# Minibinder design against a bacterial cupin domain

The site on this bacterial cupin domain-containing protein poses a problem of mixed chemistry. Acidic and basic side chains lie among aromatic rings and prolines, across both strands and loops, so a binder must cover nonpolar surface without leaving buried polar groups unpaired.

Target sequence: MLMSIENVTKIEKGQGQVVVPVWNEGTASEDWKETEFRSFQNKTGSLFGGTWQGSPGRLVLEAYPYNEICVMLTGHVALVDSDGGRKDFKAGESFFVPKGFSGVWLTIEESSKIFIAVEND

Starting minibinder, 79 residues: HPLTEEEIREEIREYFELILRRAEQGHGRYTFPFIKQQAINYLQDNFPDSELAQEFVRFIPTATQEEFTARLEAFVESQ

This is the structural model for those sequences.
């Protein structure tokens, strides 16, 4: 199948297939709220992405199954590893979460990002 | 050039192995509704004229997770 300009996808906040992840008990804080808007993927879905929005809260990451690029559009998030090491990222900043990361994702304030997740190495 | 029926079957088999792995992992971003829609989209986008693919496209929307898993596993195991 040939690709054309019709397949070139603009990544826009809030556009795409709505996905609300469902977490095991104890993984997400009671106030955890997020929505993914998935707007692109490769043939098998091993690479996918779009935009994400979330409210303040905490999510445990246990051996994260994706390599993920995040580009912050608004707000403030932090990654905290199991030893307490912490990095914060705000609007205009970009970061990479490696597959296998274990720790906590903190959404500090109402936030949005572009994300690209790759399942395989 | 168009794929043969055997080539289509093999591509679908390989894809369903990935889908079954995603369903088994249980990660919160692989919700069952999302996995179902991924499979439907893949089959429709890549094999629109395949009766084999369309059988799955008709089956998947109403399948429970048990039915979905059993049907895809049976297909993957068939020769």
């Amino acid at each position: 199948m040939l690709m054309s300009i019709e397949n070139v996808t603009k990544i826009e906040k809030g556009q795409g297939q709505v996905v609300v992840p469902v977490w095991n008990e104890g993984t997400a804080s009671e106030d955890w709220k997020e929505t993914e808007f998935r707007s692109f993927q490769n043939k098998t879905g091993s690479l996918f992405g779009g935009t994400w929005q979330g409210s303040p809260g905490r999510l445990v990451l246990e051996a994260y199954p994706y390599n993920e690029i995040c580009v912050m559009l608004t707000g403030h998030v932090a990654l905290v590893d199991s030893d307490g090491g912490r990095k914060d990222f705000k609007a205009g900043e970009s970061f990479f979460v490696p597959k296998g990361f274990s720790g906590v994702w903190l959404t500090i304030e109402e936030s949005s990002k572009i994300f690209i997740a790759v399942e395989n190495d | 050039h168009p794929l043969t029926e055997e080539e289509i079957r093999e591509e679908i088999r390989e894809y369903f192995e990935l889908i079954l792995r995603r369903a088994e992992q249980g990660h919160g971003r692989y919700t069952f509704p999302f996995i179902k829609q991924q499979a439907i989209n893949y089959l429709q986008d890549n094999f629109p004229d395949s009766e084999l693919a369309q059988e799955f496209v008709r089956f998947i929307p109403t399948a429970t997770q048990e039915e979905f898993t059993a049907r895809l596993e049976a297909f993957v195991e068939s020769q």

The binder meets the site with helix 1, helix 2 and the loop between them. Nothing here is measured: the structures are predictions, and every binding outcome is inferred from them. Each mutant is made from, and compared with, the incumbent, the best design up to that point.

1. Gln38Tyr/Asp45Val, both in helix 2, sharply decreases predicted affinity. In the starting design Gln38 only grazes target Gln41 and Gly45, and Asp45 grazes target Met1. The mutant cannot be placed reliably on the target, and such marginal contacts do not explain why.

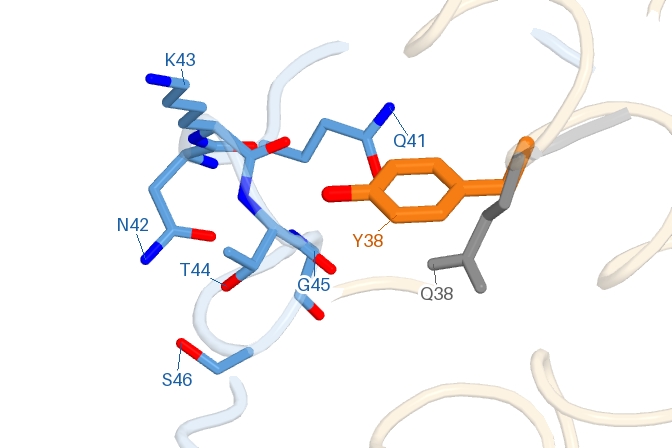
Gln38Tyr, laid onto the earlier pose near target Gln41 and Gly45, with the old side chain gray, the new one orange and target residues blue. Here and below, any dashes link polar atoms that lie close in one sampled model; a bond that most other predictions lack is treated as absent in the text.

2. With His27Trp/Tyr42Trp, computed binding goes down. His27, in the binder's loop, lies against target Trp23, Pro65 and Tyr66 and hydrogen bonds to Tyr66, while Tyr42 in helix 2 rests against target Lys43. The larger indoles may not fit, but the mutant's pose is uncertain and neither change is isolated.

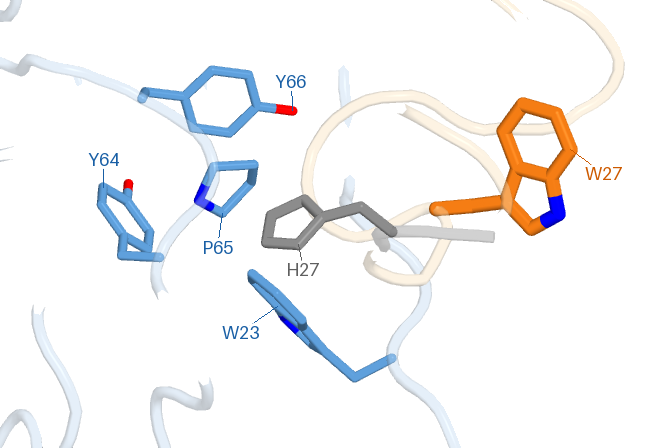
His27Trp beside target Trp23, Pro65 and Tyr66.

3. Tyr30Phe increases predicted affinity and becomes the incumbent. Without its hydroxyl, this loop residue gives up a hydrogen bond to target Glu119, but the ring now touches target Phe48 and Glu119 as well as Tyr66. Better nonpolar contact may outweigh both that loss and the separation of binder His27 from target Tyr66.

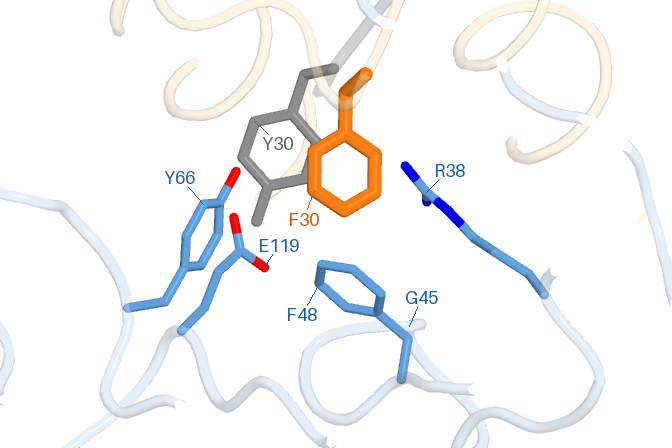
Tyr30Phe among target Phe48, Tyr66 and Glu119.

4. The predicted effect of Phe34Ile/Asn46Tyr is positive, and both helix 2 changes are kept. Phe34 touches target Gln17, Val19 and Arg38, whereas Ile34 meets only Val19, a natural aliphatic partner. Tyr46 retains the contact with target Lys43 and adds Met1, while binder Arg29 loses touch with target Phe115. Either change could supply the gain.

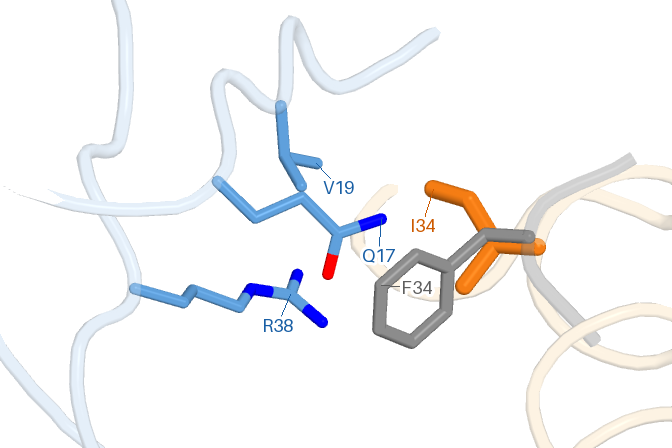
Phe34Ile with target Gln17, Val19 and Arg38.

5. His27Ile makes predicted binding much weaker. Histidine reaches target Trp23, Pro65 and Tyr66, but isoleucine reaches only Trp23, and binder Leu18 also leaves target Thr44. A compact, flat, polar ring appears to suit this aromatic patch better than a branched hydrocarbon.

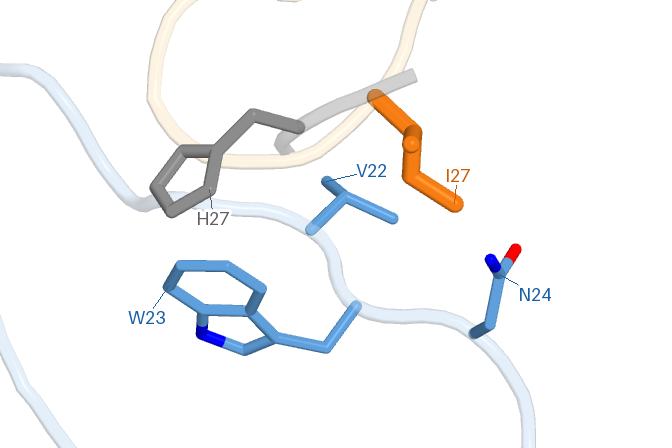
His27Ile near target Val22, Trp23 and Asn24, with the old binder laid onto the new pose.

6. Tyr42Asp lowers computed binding. The ring's contact with target Lys43 gives way to a hydrogen bond with target Gln41. Some contacts form elsewhere, but binder Arg22 loses its bond to the backbone of target Thr44. Covering the lysine's hydrocarbon stem may be worth more here than offering it an opposite charge.

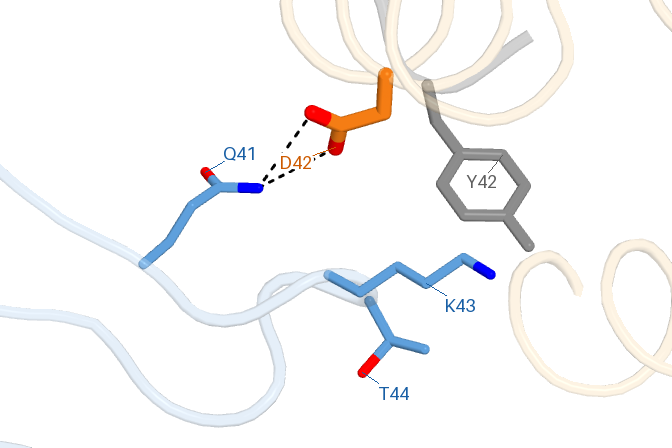
Tyr42Asp with target Gln41, Lys43 and Thr44.

7. Predicted affinity decreases with Gly28Tyr. This loop position keeps its backbone hydrogen bond to target Val22, and the new ring meets target Trp23, Pro65 and Tyr66, but binder Thr31 slips off Val22. Added contact is no guarantee of improvement; the loop may need a backbone shape that glycine adopts more easily.

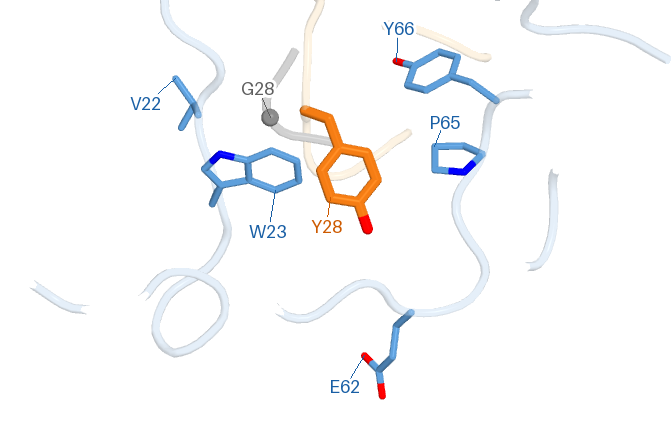
Gly28Tyr near target Val22, Trp23, Pro65 and Tyr66.

8. Ala23Leu raises computed binding and is carried forward. Neither side chain at this helix 1 position makes lasting contact with the target, so the interface does not explain the gain. Leucine might help organize the binder itself.

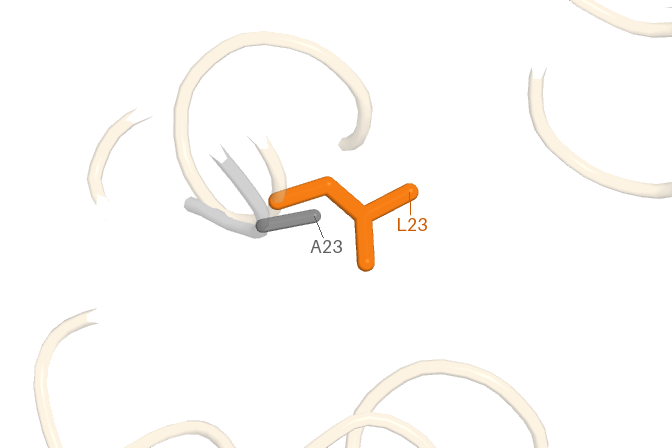
Ala23Leu, with no target residue near enough to draw.

9. Arg22Glu/Gln38Thr has a strongly negative predicted effect. From helix 1, Arg22 forms a salt bridge with target Glu119 and hydrogen bonds to the backbone of target Thr44 and Gly45; Gln38 merely brushes target Arg38 and Gln41. No dependable pose emerges for the mutant. Glutamate cannot donate those bonds and would plausibly repel Glu119, although the threonine may also contribute.

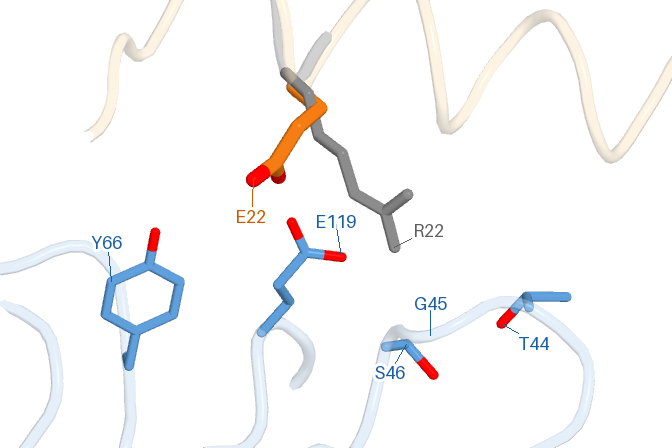
Arg22Glu, laid onto the earlier pose beside target Thr44, Gly45 and Glu119.

10. For Arg22Ser/His27Tyr, predicted binding is far weaker. Serine is probably too short to link target Thr44 and Glu119, and tyrosine may not fit where histidine meets target Trp23, Pro65 and Tyr66. The complex is too uncertain to confirm either idea.

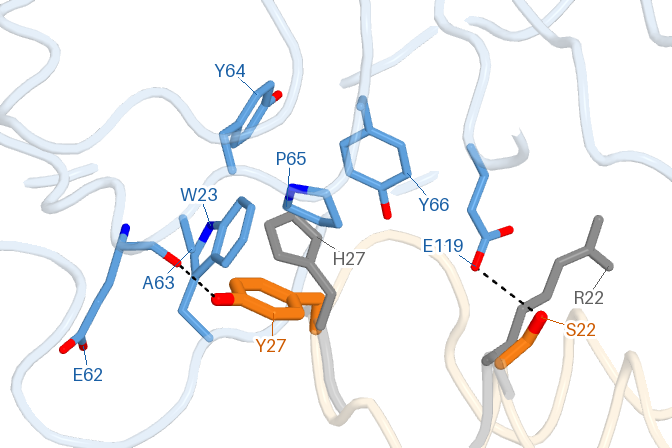
Arg22Ser/His27Tyr with target Trp23, Pro65, Tyr66 and Glu119.

11. Leu18Glu/Arg22Pro sends computed binding steeply down. The first change puts a charge where leucine lies against target Thr44. The second removes the arginine's salt bridge and hydrogen bonds, and proline may also distort helix 1. The mutant has no trustworthy placement, and the two effects cannot be separated.

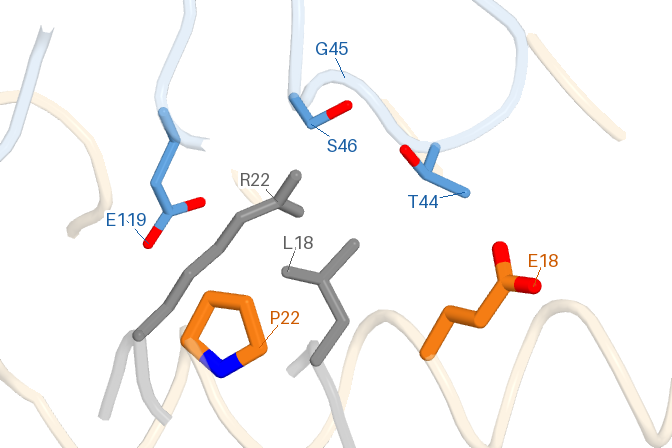
Leu18Glu/Arg22Pro near target Thr44, Gly45 and Glu119.

12. Gln25Ile/Phe30Tyr increases predicted affinity, making this mutant the incumbent. In helix 1, Ile25 settles against target Pro65, which glutamine only skims. Tyr30 regains its hydrogen bond to target Glu119 and trades Phe48 for Pro65, while binder His27 moves from Pro65 to hydrogen bond with target Asn24. Binder Arg22 keeps its salt bridge but loses its bond to target Gly45 and its close packing with Glu119. Since phenylalanine is favored in mutant 3, either Ile25 drives this gain or the preference at position 30 depends on its surroundings.

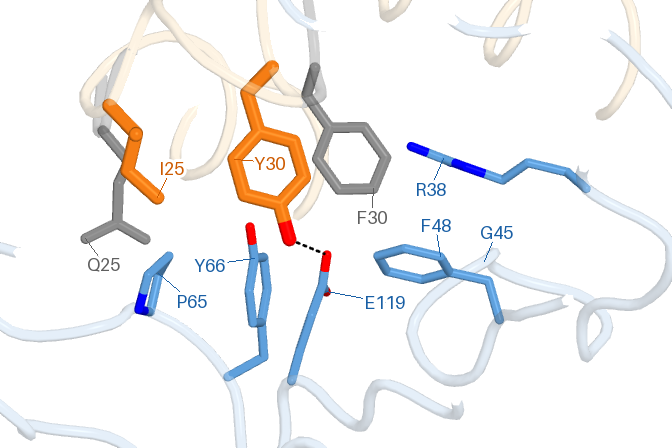
Gln25Ile/Phe30Tyr among target Phe48, Pro65, Tyr66 and Glu119.

13. Ile34Val leaves predicted binding about the same, and the incumbent keeps isoleucine. The shorter valine no longer stays in touch with target Val19, which suggests that this contact contributes little.

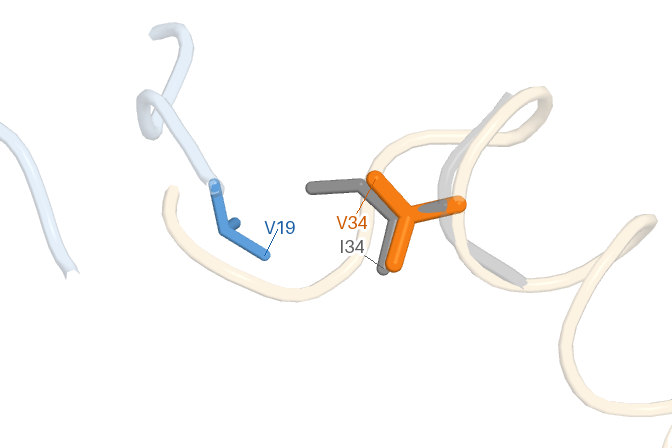
Ile34Val beside target Val19.

14. The predicted effect of Tyr15Asn/Tyr46Gln is negative. In helix 1, Tyr15 covers target Thr44, which asparagine scarcely reaches, and binder Tyr42 also loses that threonine. Gln46 still meets target Lys43. Reduced cover over Thr44 is a plausible cause, though neither change is tested alone.

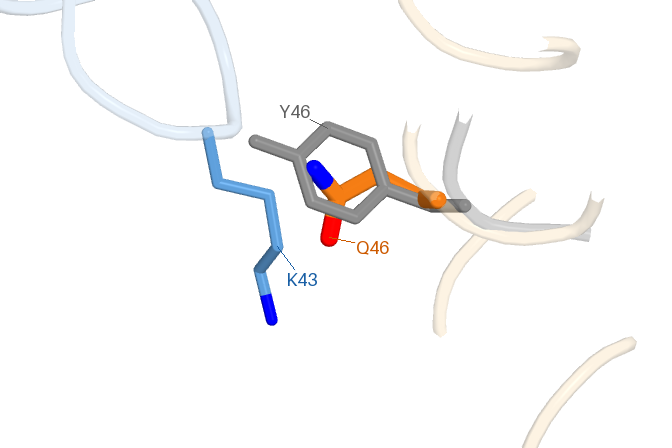
Tyr46Gln beside target Lys43.

15. With Arg22Asn/Tyr30Leu, predicted affinity decreases greatly. Both original side chains make polar contacts with target Glu119, and Tyr30 also lies against target Pro65 and Tyr66. A short amide and a hydrocarbon probably leave that carboxylate without a partner, but the mutant's binding mode is unresolved.

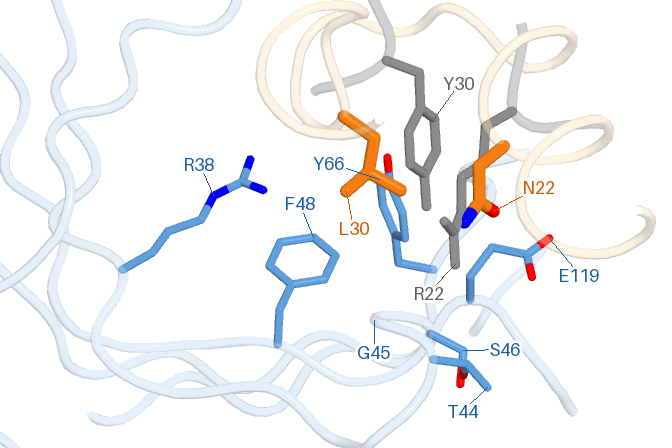
Arg22Asn/Tyr30Leu with target Thr44, Tyr66 and Glu119.

16. Arg22Tyr makes computed binding drop sharply. Tyrosine touches target Glu119 but replaces neither the salt bridge nor the bond to the backbone of target Thr44. Binder Ile25 also leaves target Pro65, His27 loses a bond to target Asn24, and Arg29 switches its hydrogen bond from target Tyr66 to Tyr64. This single change suggests that arginine's charge and reach matter, consistent with every paired change at this position.

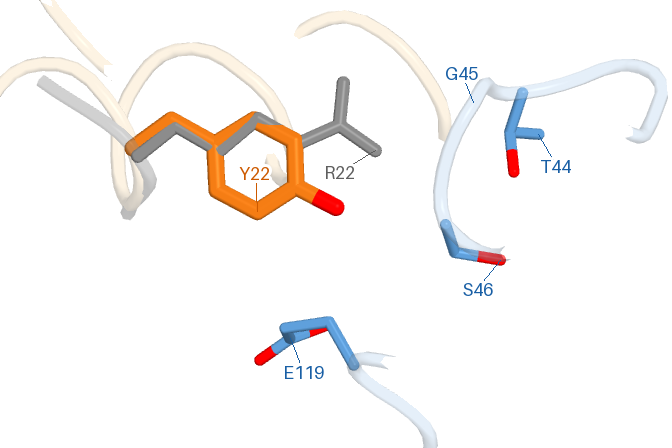
Arg22Tyr near target Thr44, Gly45 and Glu119.

17. Glu11Arg weakens predicted binding. The helix 1 glutamate forms a salt bridge with target Lys43, whereas arginine finds no stable partner. Replacing an attractive pair with like charges is the likely cost.

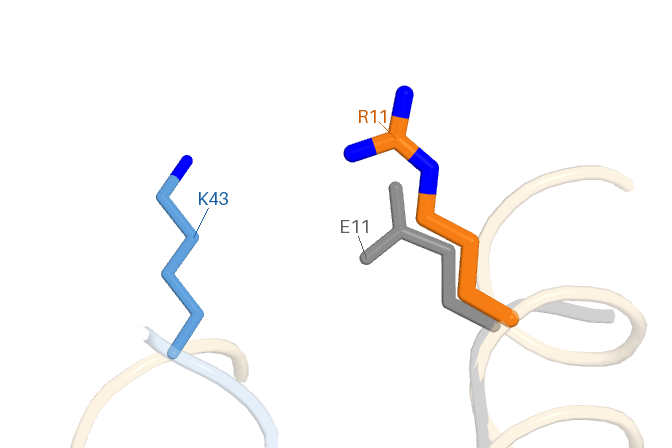
Glu11Arg beside target Lys43.

The best design overall is mutant 12, with a confidently modelled interface and much stronger predicted binding than the start. It carries Ala23Leu/Gln25Ile/Phe34Ile/Asn46Tyr, with position 30 back at tyrosine.

Final sequence: HPLTEEEIREEIREYFELILRRLEIGHGRYTFPIIKQQAINYLQDYFPDSELAQEFVRFIPTATQEEFTARLEAFVESQ

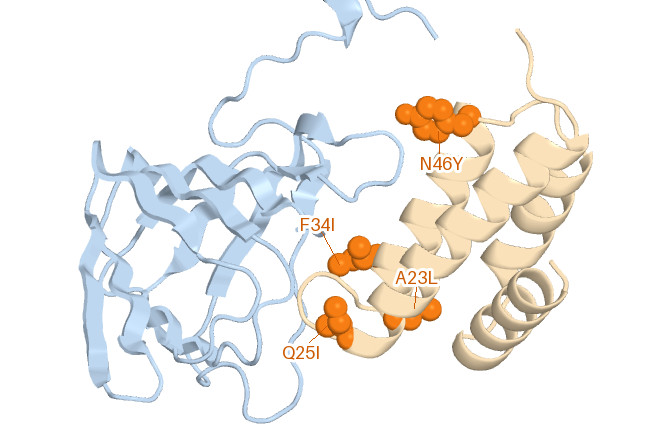
The final complex, with the target pale blue, the binder pale orange and side chains that differ from the start as orange spheres.

The predictions most clearly favor arginine at binder position 22, linking target Glu119 to the Thr44 backbone. In the loop, they favor histidine at 27 against target Trp23, glycine at 28 beside target Val22, and phenylalanine or tyrosine at 30 against target Tyr66. Binder Arg29 pairs with target Glu36 and Glu68 and looks central, although no mutant tests it.

Along the helices, they favor an acid at 11 and tyrosine at 42 for target Lys43. Support for binder Tyr15 and Leu18 over target Thr44, Ile25 on target Pro65 and Tyr46 on target Lys43 comes only from paired changes. Leucine is preferred to alanine at 23, and position 34 accepts isoleucine or valine. The changes to avoid, on these predictions, are replacing Arg22 or His27, putting a bulky residue at 28, reversing the charge at 11 and exchanging the ring at 42 for a short acid.